Student: The target is a bacterial GIY-YIG domain-containing protein. Its site is a mostly helical surface bordered by strands, mixing hydrophobic side chains with lysines and arginines.

The target sequence is: MYHLYILKCADGTLYTGITVDLKRRMMEHNSSARGAKYTRGRRPVTLVFSKKFRTRSAASVAESRIKKLSRREKLAVVKKYGSMDLK

The starting minibinder, 91 residues long, is: QSKEEVEKLMEKVIEYVKEFGVDVEEVRKELKEYFKEALKGGGEFWFLLFSLRLKKKGVKVSKELVRLLYRIFVGEDDEEEIEEYYKLINQ

Here is the predicted structure of the unmutated complex.
């Protein structure tokens, strides 16, 4: 299983990624040198959306499509399918 | 819904987007690519992503366009969901 996810960063920006292990990746983003450079400078980060895919190829296609969206458009995805209260 | 029915709906989308000065062949290619992913599951997800993609290209996402795309990707005509998506896309 591959998880496509969106994080809300401390500065309000959004980060999109894929991983096979959401729990490990969230810990890495928030507390480890193995987190992305972008999110290390913007901690804490919060998981606001995730979706499972059977294949890496499908997850990567969806990631690419989401990365082409504006912040407002990504927030529309989060509002419809996310589990976080977006203030 | 049959392949022929979906193809007719797709052509209606293409005729509509021509009004907005977009690369029509790029839109046609992308519509088919998103639909191919939607056949694997998650039609509402791919519908929303494609609708937002059209908006980013400068297409006015009218309620009728939302209805056409919902029929293509989801295969249903649920006015309550269409209205909610229309508002979400255009907020």
């Amino acid at each position: 299983m591959y998880h496509l996810y969106i994080l809300k960063c401390a500065d309000g920006t959004l980060y999109t990624g894929i991983t096979v292990d959401l729990k490990r990746r969230m810990m890495e983003h928030n507390s480890s040198a193995r987190g992305a450079k972008y999110t290390r400078g913007r901690r804490p980060v919060t998981l606001v959306f995730s979706k499972k895919f059977r294949t890496r190829s499908a997850a990567s296609v969806a990631e690419s499509r989401i990365k082409k969206l504006s912040r407002r458009e990504k927030l529309a995805v989060v509002k419809k399918y996310g589990s976080m209260d977006l203030k | 819904q049959s392949k022929e029915e979906v193809e007719k709906l797709m052509e209606k989308v293409i005729e509509y987007v021509k009004e907005f000065g977009v690369d029509v062949e790029e839109v046609r290619k992308e519509l088919k690519e998103y639909f191919k992913e939607a056949l694997k599951g998650g039609g509402e997800f791919w519908f929303l992503l494609f609708s937002l993609r059209l908006k980013k290209k400068g297409v006015k996402v009218s309620k009728e366009l939302v209805r056409l795309l919902y029929r293509i990707f989801v295969g249903e005509d649920d006015e309550e969901e269409i209205e909610e998506y229309y508002k979400l896309i255009n907020q």

Tutor: All the structures and binding outcomes we discuss are computed, and none comes from an experiment.

Student: The first mutant changes binder tryptophan 46 to methionine, leucine 48 to glutamate and leucine 52 to asparagine. On the target, these respectively touch Val61 and Ala62; Val77, Lys80 and Tyr81; and Leu69, Glu73 and Ala76. How does it compare with the start?

Tutor: Its predicted affinity falls short, and no reliable pose emerges. Polar groups probably suit this hydrophobic face poorly, though the mutations aren't separated.

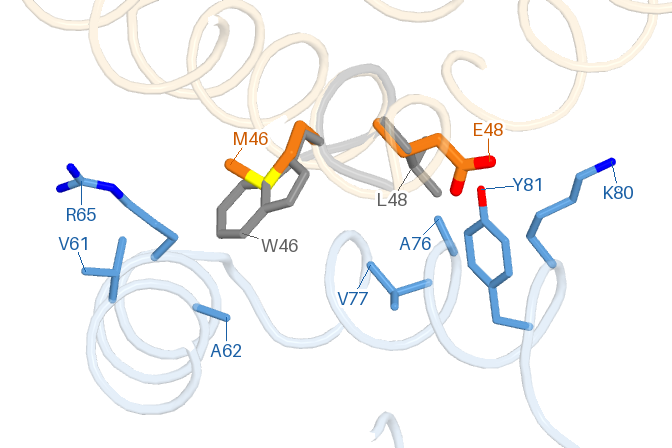
Leucine 48 to glutamate and tryptophan 46 to methionine, overlaid on the earlier pose near target Val61, Ala62, Val77 and Tyr81, with old side chains gray, new ones orange and target residues blue. Here and below, any dashes link polar atoms that lie close in one sampled model; the discussion ignores those that don't recur across predictions.

Student: Does leucine 52 to phenylalanine, against target Leu69, Glu73 and Ala76, weaken or strengthen the association?

Tutor: It strengthens it in the model, making this the best design so far. The ring meets the same residues, perhaps covering them more fully.

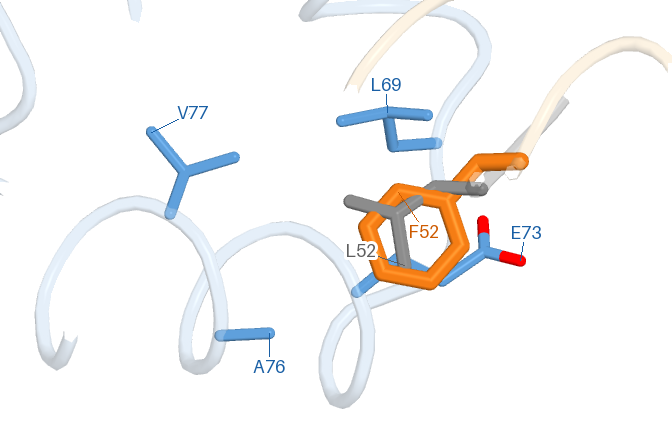
Leucine 52 to phenylalanine beside target Leu69, Glu73 and Ala76.

Student: Would you keep glycine 42 to tryptophan with phenylalanine 45 to valine? Gly42 grazes target Lys51, while Phe45 nestles among target Phe49, Lys51, Ala62, Ile66 and Tyr81.

Tutor: Drop them; predicted binding suffers greatly, and the pose is uncertain. Valine may underfill the pocket, or tryptophan may crowd the loop.

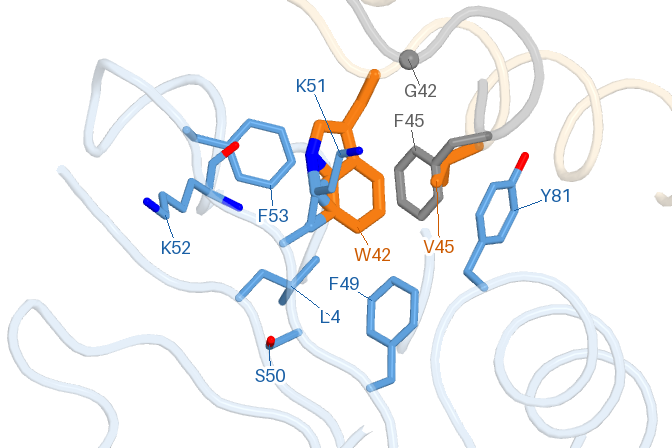
Phenylalanine 45 to valine and glycine 42 to tryptophan near target Phe49, Lys51 and Tyr81.

Student: Lys56 just brushes target Lys68. After lysine 56 to arginine, how well does the binder bind?

Tutor: About as well as before, by prediction, so lysine stays. Arginine only skims target Lys68, Leu69, Ser70 and Glu73.

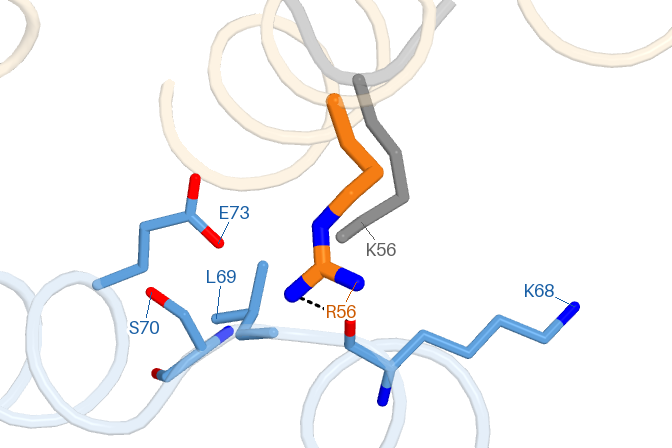
Lysine 56 to arginine near target Lys68 and Glu73.

Student: Is glutamate 37 to aspartate with leucine 88 to alanine favorable? Glu37 grazes target Ala58 and Val61, and Leu88 rests on target Ala76.

Tutor: It is computed to be unfavorable. Asp37 gains a salt bridge to target Arg65, but Ala88 makes no lasting contact, and lost packing may outweigh the gain.

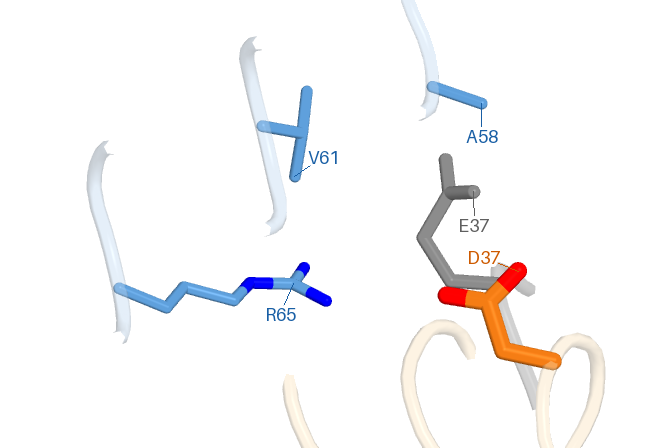
Glutamate 37 to aspartate near target Ala58, Val61 and Arg65.

Student: Any benefit from phenylalanine 45 to valine, in its pocket, with glutamine 91 to threonine, which alters a light contact with target Arg72 and Ala76?

Tutor: None. It's a large predicted liability, with no dependable pose. Both Val45 mutants fare badly, suggesting the pocket needs the ring, though neither isolates it.

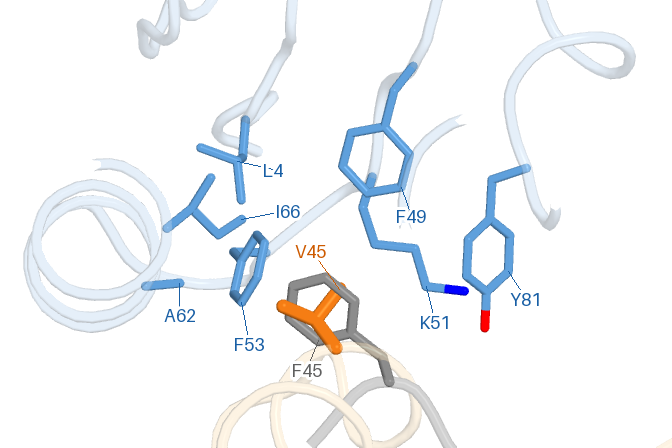
Phenylalanine 45 to valine among target Phe49, Ile66 and Tyr81.

Student: Phe52 covers target Leu69, Glu73 and Ala76, and Lys56 brushes target Lys68. How does phenylalanine 52 to asparagine with lysine 56 to leucine compare?

Tutor: Its predicted affinity falls far short of the best design so far, and it cannot be placed confidently. Small, polar asparagine plausibly leaves that patch uncovered, and leucine may contribute.

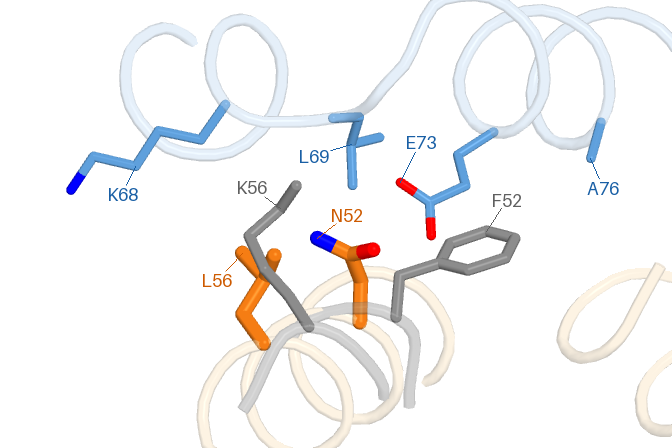
Phenylalanine 52 to asparagine and lysine 56 to leucine near target Lys68, Leu69 and Ala76.

Student: Gly41, in a binder loop, hardly reaches target Lys51. Does glycine 41 to asparagine weaken or strengthen binding?

Tutor: It strengthens modelled binding and is carried forward. Asn41 hydrogen-bonds to target Lys51 and the backbone of Lys52, probably fastening the loop to that strand.

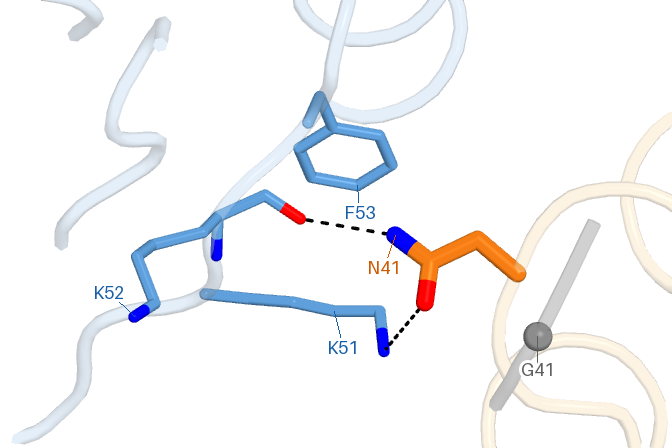
Glycine 41 to asparagine beside target Lys51, Lys52 and Phe53.

Student: Would you keep alanine 38 to glycine, lysine 56 to arginine and aspartate 77 to glutamate together? Only Lys56 has a steady contact, now a hydrogen bond to the backbone of target Lys68.

Tutor: Keep all three; predicted binding improves. Arg56 retains that bond and adds a salt bridge to target Glu73. That may help, but arginine alone is neutral in the earlier mutant, so credit goes to the combination.

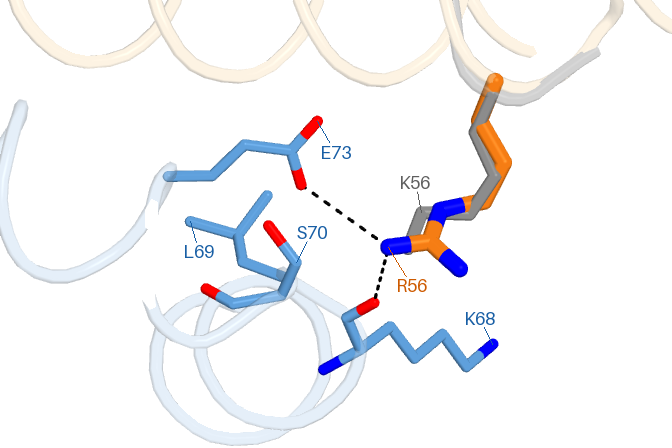
Lysine 56 to arginine beside target Lys68 and Glu73.

Student: Trp46 lies against target Val61, Ala62 and Arg65. After tryptophan 46 to phenylalanine, how well does it bind?

Tutor: Less well, the prediction says. Phe46 touches target Phe53 instead, so the smaller ring apparently cannot span the helical patch.

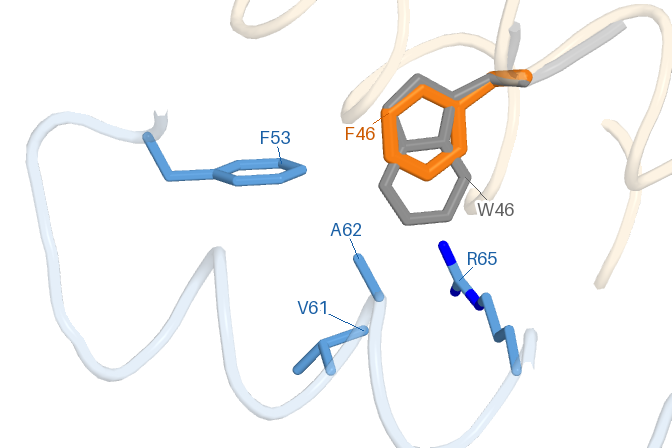
Tryptophan 46 to phenylalanine near target Phe53, Val61, Ala62 and Arg65.

Student: Is valine 74 to isoleucine favorable, given that Val74 has no stable target contact?

Tutor: It is strongly unfavorable in the model. Ile74 has none either, yet binder Glu81 loses its salt bridge to target Lys80, and some packing disappears. The extra bulk may shift the binder's helices.

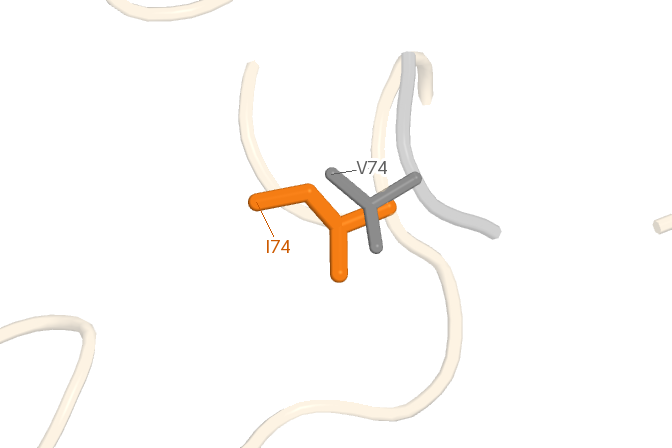
Valine 74 to isoleucine, with no target residue close enough to draw.

Student: Tyr85 leans on target Lys80 and hydrogen-bonds to target Tyr81. Any benefit from tyrosine 85 to tryptophan?

Tutor: None; the predicted cost is large. Trp85 still meets Lys80 but loses the hydrogen bond, suggesting that tyrosine's hydroxyl and size fit better.

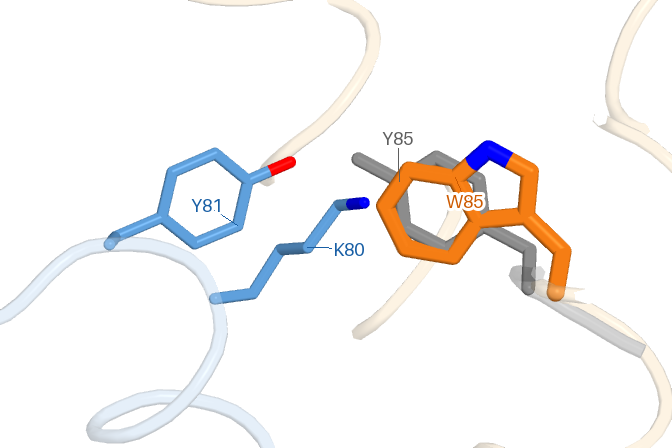
Tyrosine 85 to tryptophan beside target Lys80 and Tyr81.

Student: Arg56 bonds to target Glu73 and the backbone of Lys68. How does arginine 56 to leucine compare?

Tutor: It falls far short in predicted affinity. Leucine can form neither polar interaction and holds no steady contact, which likely explains the drop.

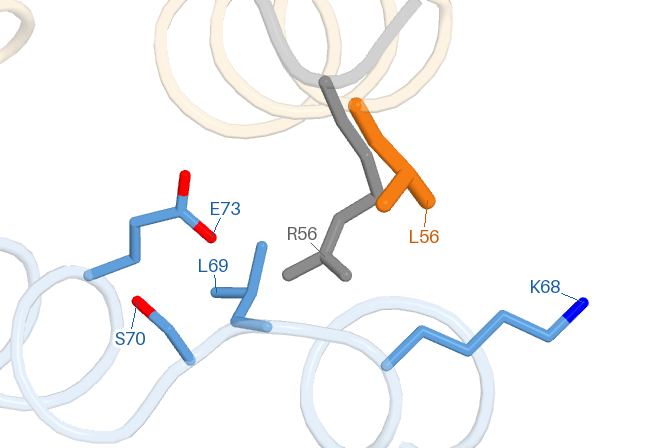
Arginine 56 to leucine near target Lys68 and Glu73.

Student: Does phenylalanine 35 to leucine with arginine 53 to alanine weaken or strengthen the association? Neither old residue consistently touches the target.

Tutor: The pair strengthens it in the model, and both stay. The new residues make no steady contact either, so contacts don't explain the gain.

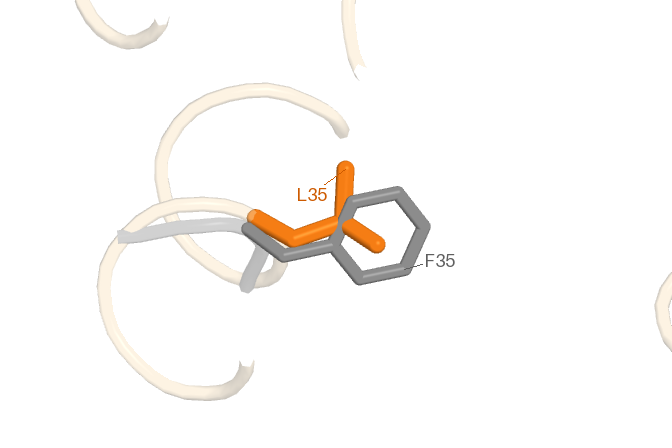
Phenylalanine 35 to leucine, with no target residue near enough to show.

Student: Would you keep lysine 40 to glutamate with asparagine 41 to alanine? Lys40 has no regular target partner, while Asn41 bonds to target Lys51 and Lys52.

Tutor: Drop them; computed binding suffers. Ala41 merely grazes Lys51, so the missing hydrogen bonds are a likely cause, though Glu40 may matter too.

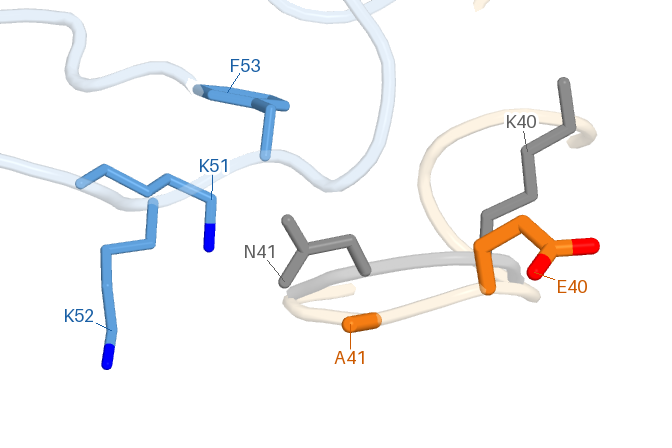
Asparagine 41 to alanine and lysine 40 to glutamate near target Lys51 and Lys52.

Student: Val27 lacks any lasting target contact. After valine 27 to leucine, how well does it bind?

Tutor: It is expected to bind about as well. Leucine also stays off the interface, and valine is retained.

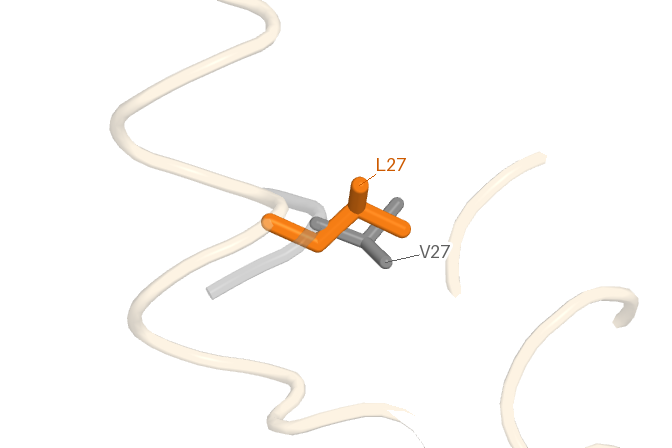
Valine 27 to leucine, with no target residue in drawing range.

Student: Is returning phenylalanine 52 to leucine, over target Leu69, Glu73 and Ala76, favorable or unfavorable?

Tutor: Very unfavorable, by prediction. Leucine keeps Leu69 and Glu73 but loses Ala76, supporting the idea that the ring fills this patch better.

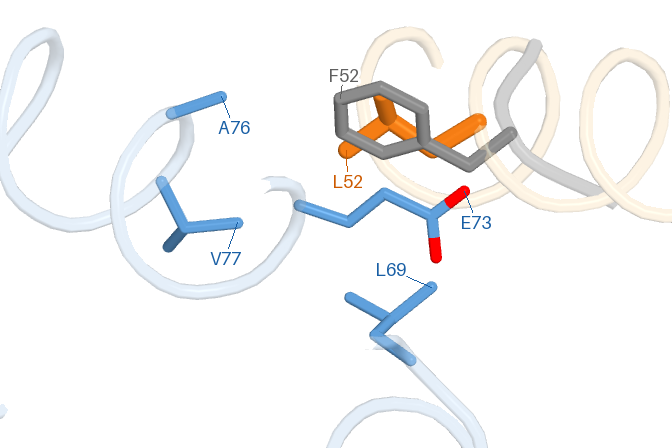
Phenylalanine 52 to leucine beside target Leu69, Glu73 and Ala76.

Student: Any benefit from tyrosine 34 to valine, phenylalanine 45 to tryptophan and glutamine 91 to alanine? Tyr34 and Gln91 touch and hydrogen-bond to target Arg65 and Arg72 respectively, and Phe45 occupies its pocket.

Tutor: None; together they're a major predicted liability. Trp45 reaches further, to target Leu4, Phe53 and Ala62, but binder Val34 and Asn41 lack the earlier hydrogen bonds. Tryptophan may overfill the pocket, though its effect isn't isolated.

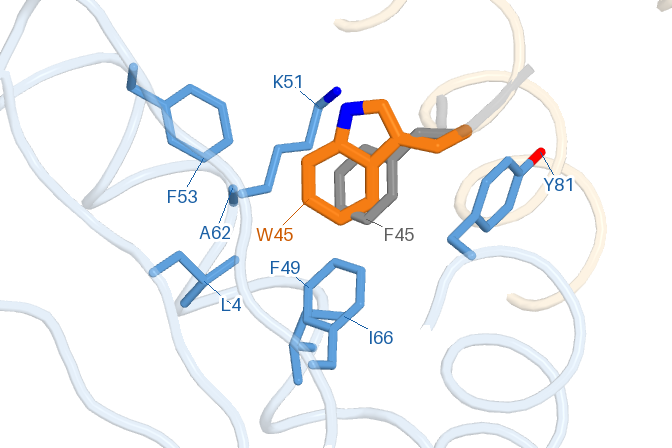
Phenylalanine 45 to tryptophan among target Leu4, Phe49, Phe53 and Tyr81.

Student: How does phenylalanine 52 to tyrosine, again over target Leu69, Glu73 and Ala76, compare with the best design so far?

Tutor: Its predicted affinity falls short. Tyr52 loses Ala76, perhaps because accommodating the hydroxyl displaces the ring.

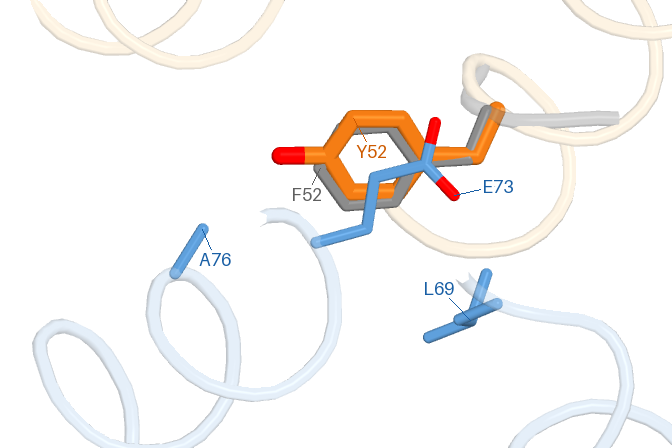
Phenylalanine 52 to tyrosine beside target Leu69, Glu73 and Ala76.

Student: Which design is best overall?

Tutor: The one carrying Leu35, Gly38, Asn41, Phe52, Ala53, Arg56 and Glu77. It is predicted to bind far better than the start, with a confidently modelled interface.

Its sequence is: QSKEEVEKLMEKVIEYVKEFGVDVEEVRKELKEYLKEGLKNGGEFWFLLFSFALKRKGVKVSKELVRLLYRIFVGEEDEEEIEEYYKLINQ

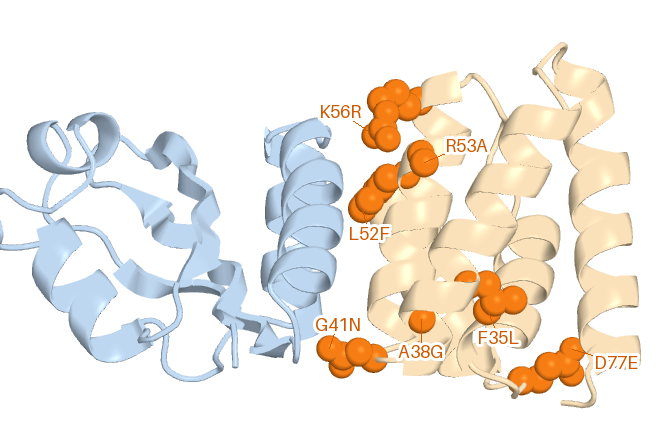
The final complex, with the target pale blue, the binder pale orange and side chains that differ from the start as orange spheres.

Student: What does this target want from a binder?

Tutor: The predictions favor a helix bearing well-fitted aromatics: Phe45 among target Phe49, Lys51, Ile66 and Tyr81; Trp46 on target Val61 and Ala62; and Phe52 over target Leu69, Glu73 and Ala76. Binder Leu48 adds packing on target Val77 and Tyr81.

Around that core they favor polar partners: Asn41 for the target's strand, Tyr85 for target Tyr81, and a long, positive side chain at 56 near target Lys68. Binder Glu81 and Glu84 pair with target Lys80.

They argue against shrinking the aromatics, making the core polar or trading hydrogen bonds for bulk. Even away from the interface, a little extra volume at binder position 74 is predicted to be costly.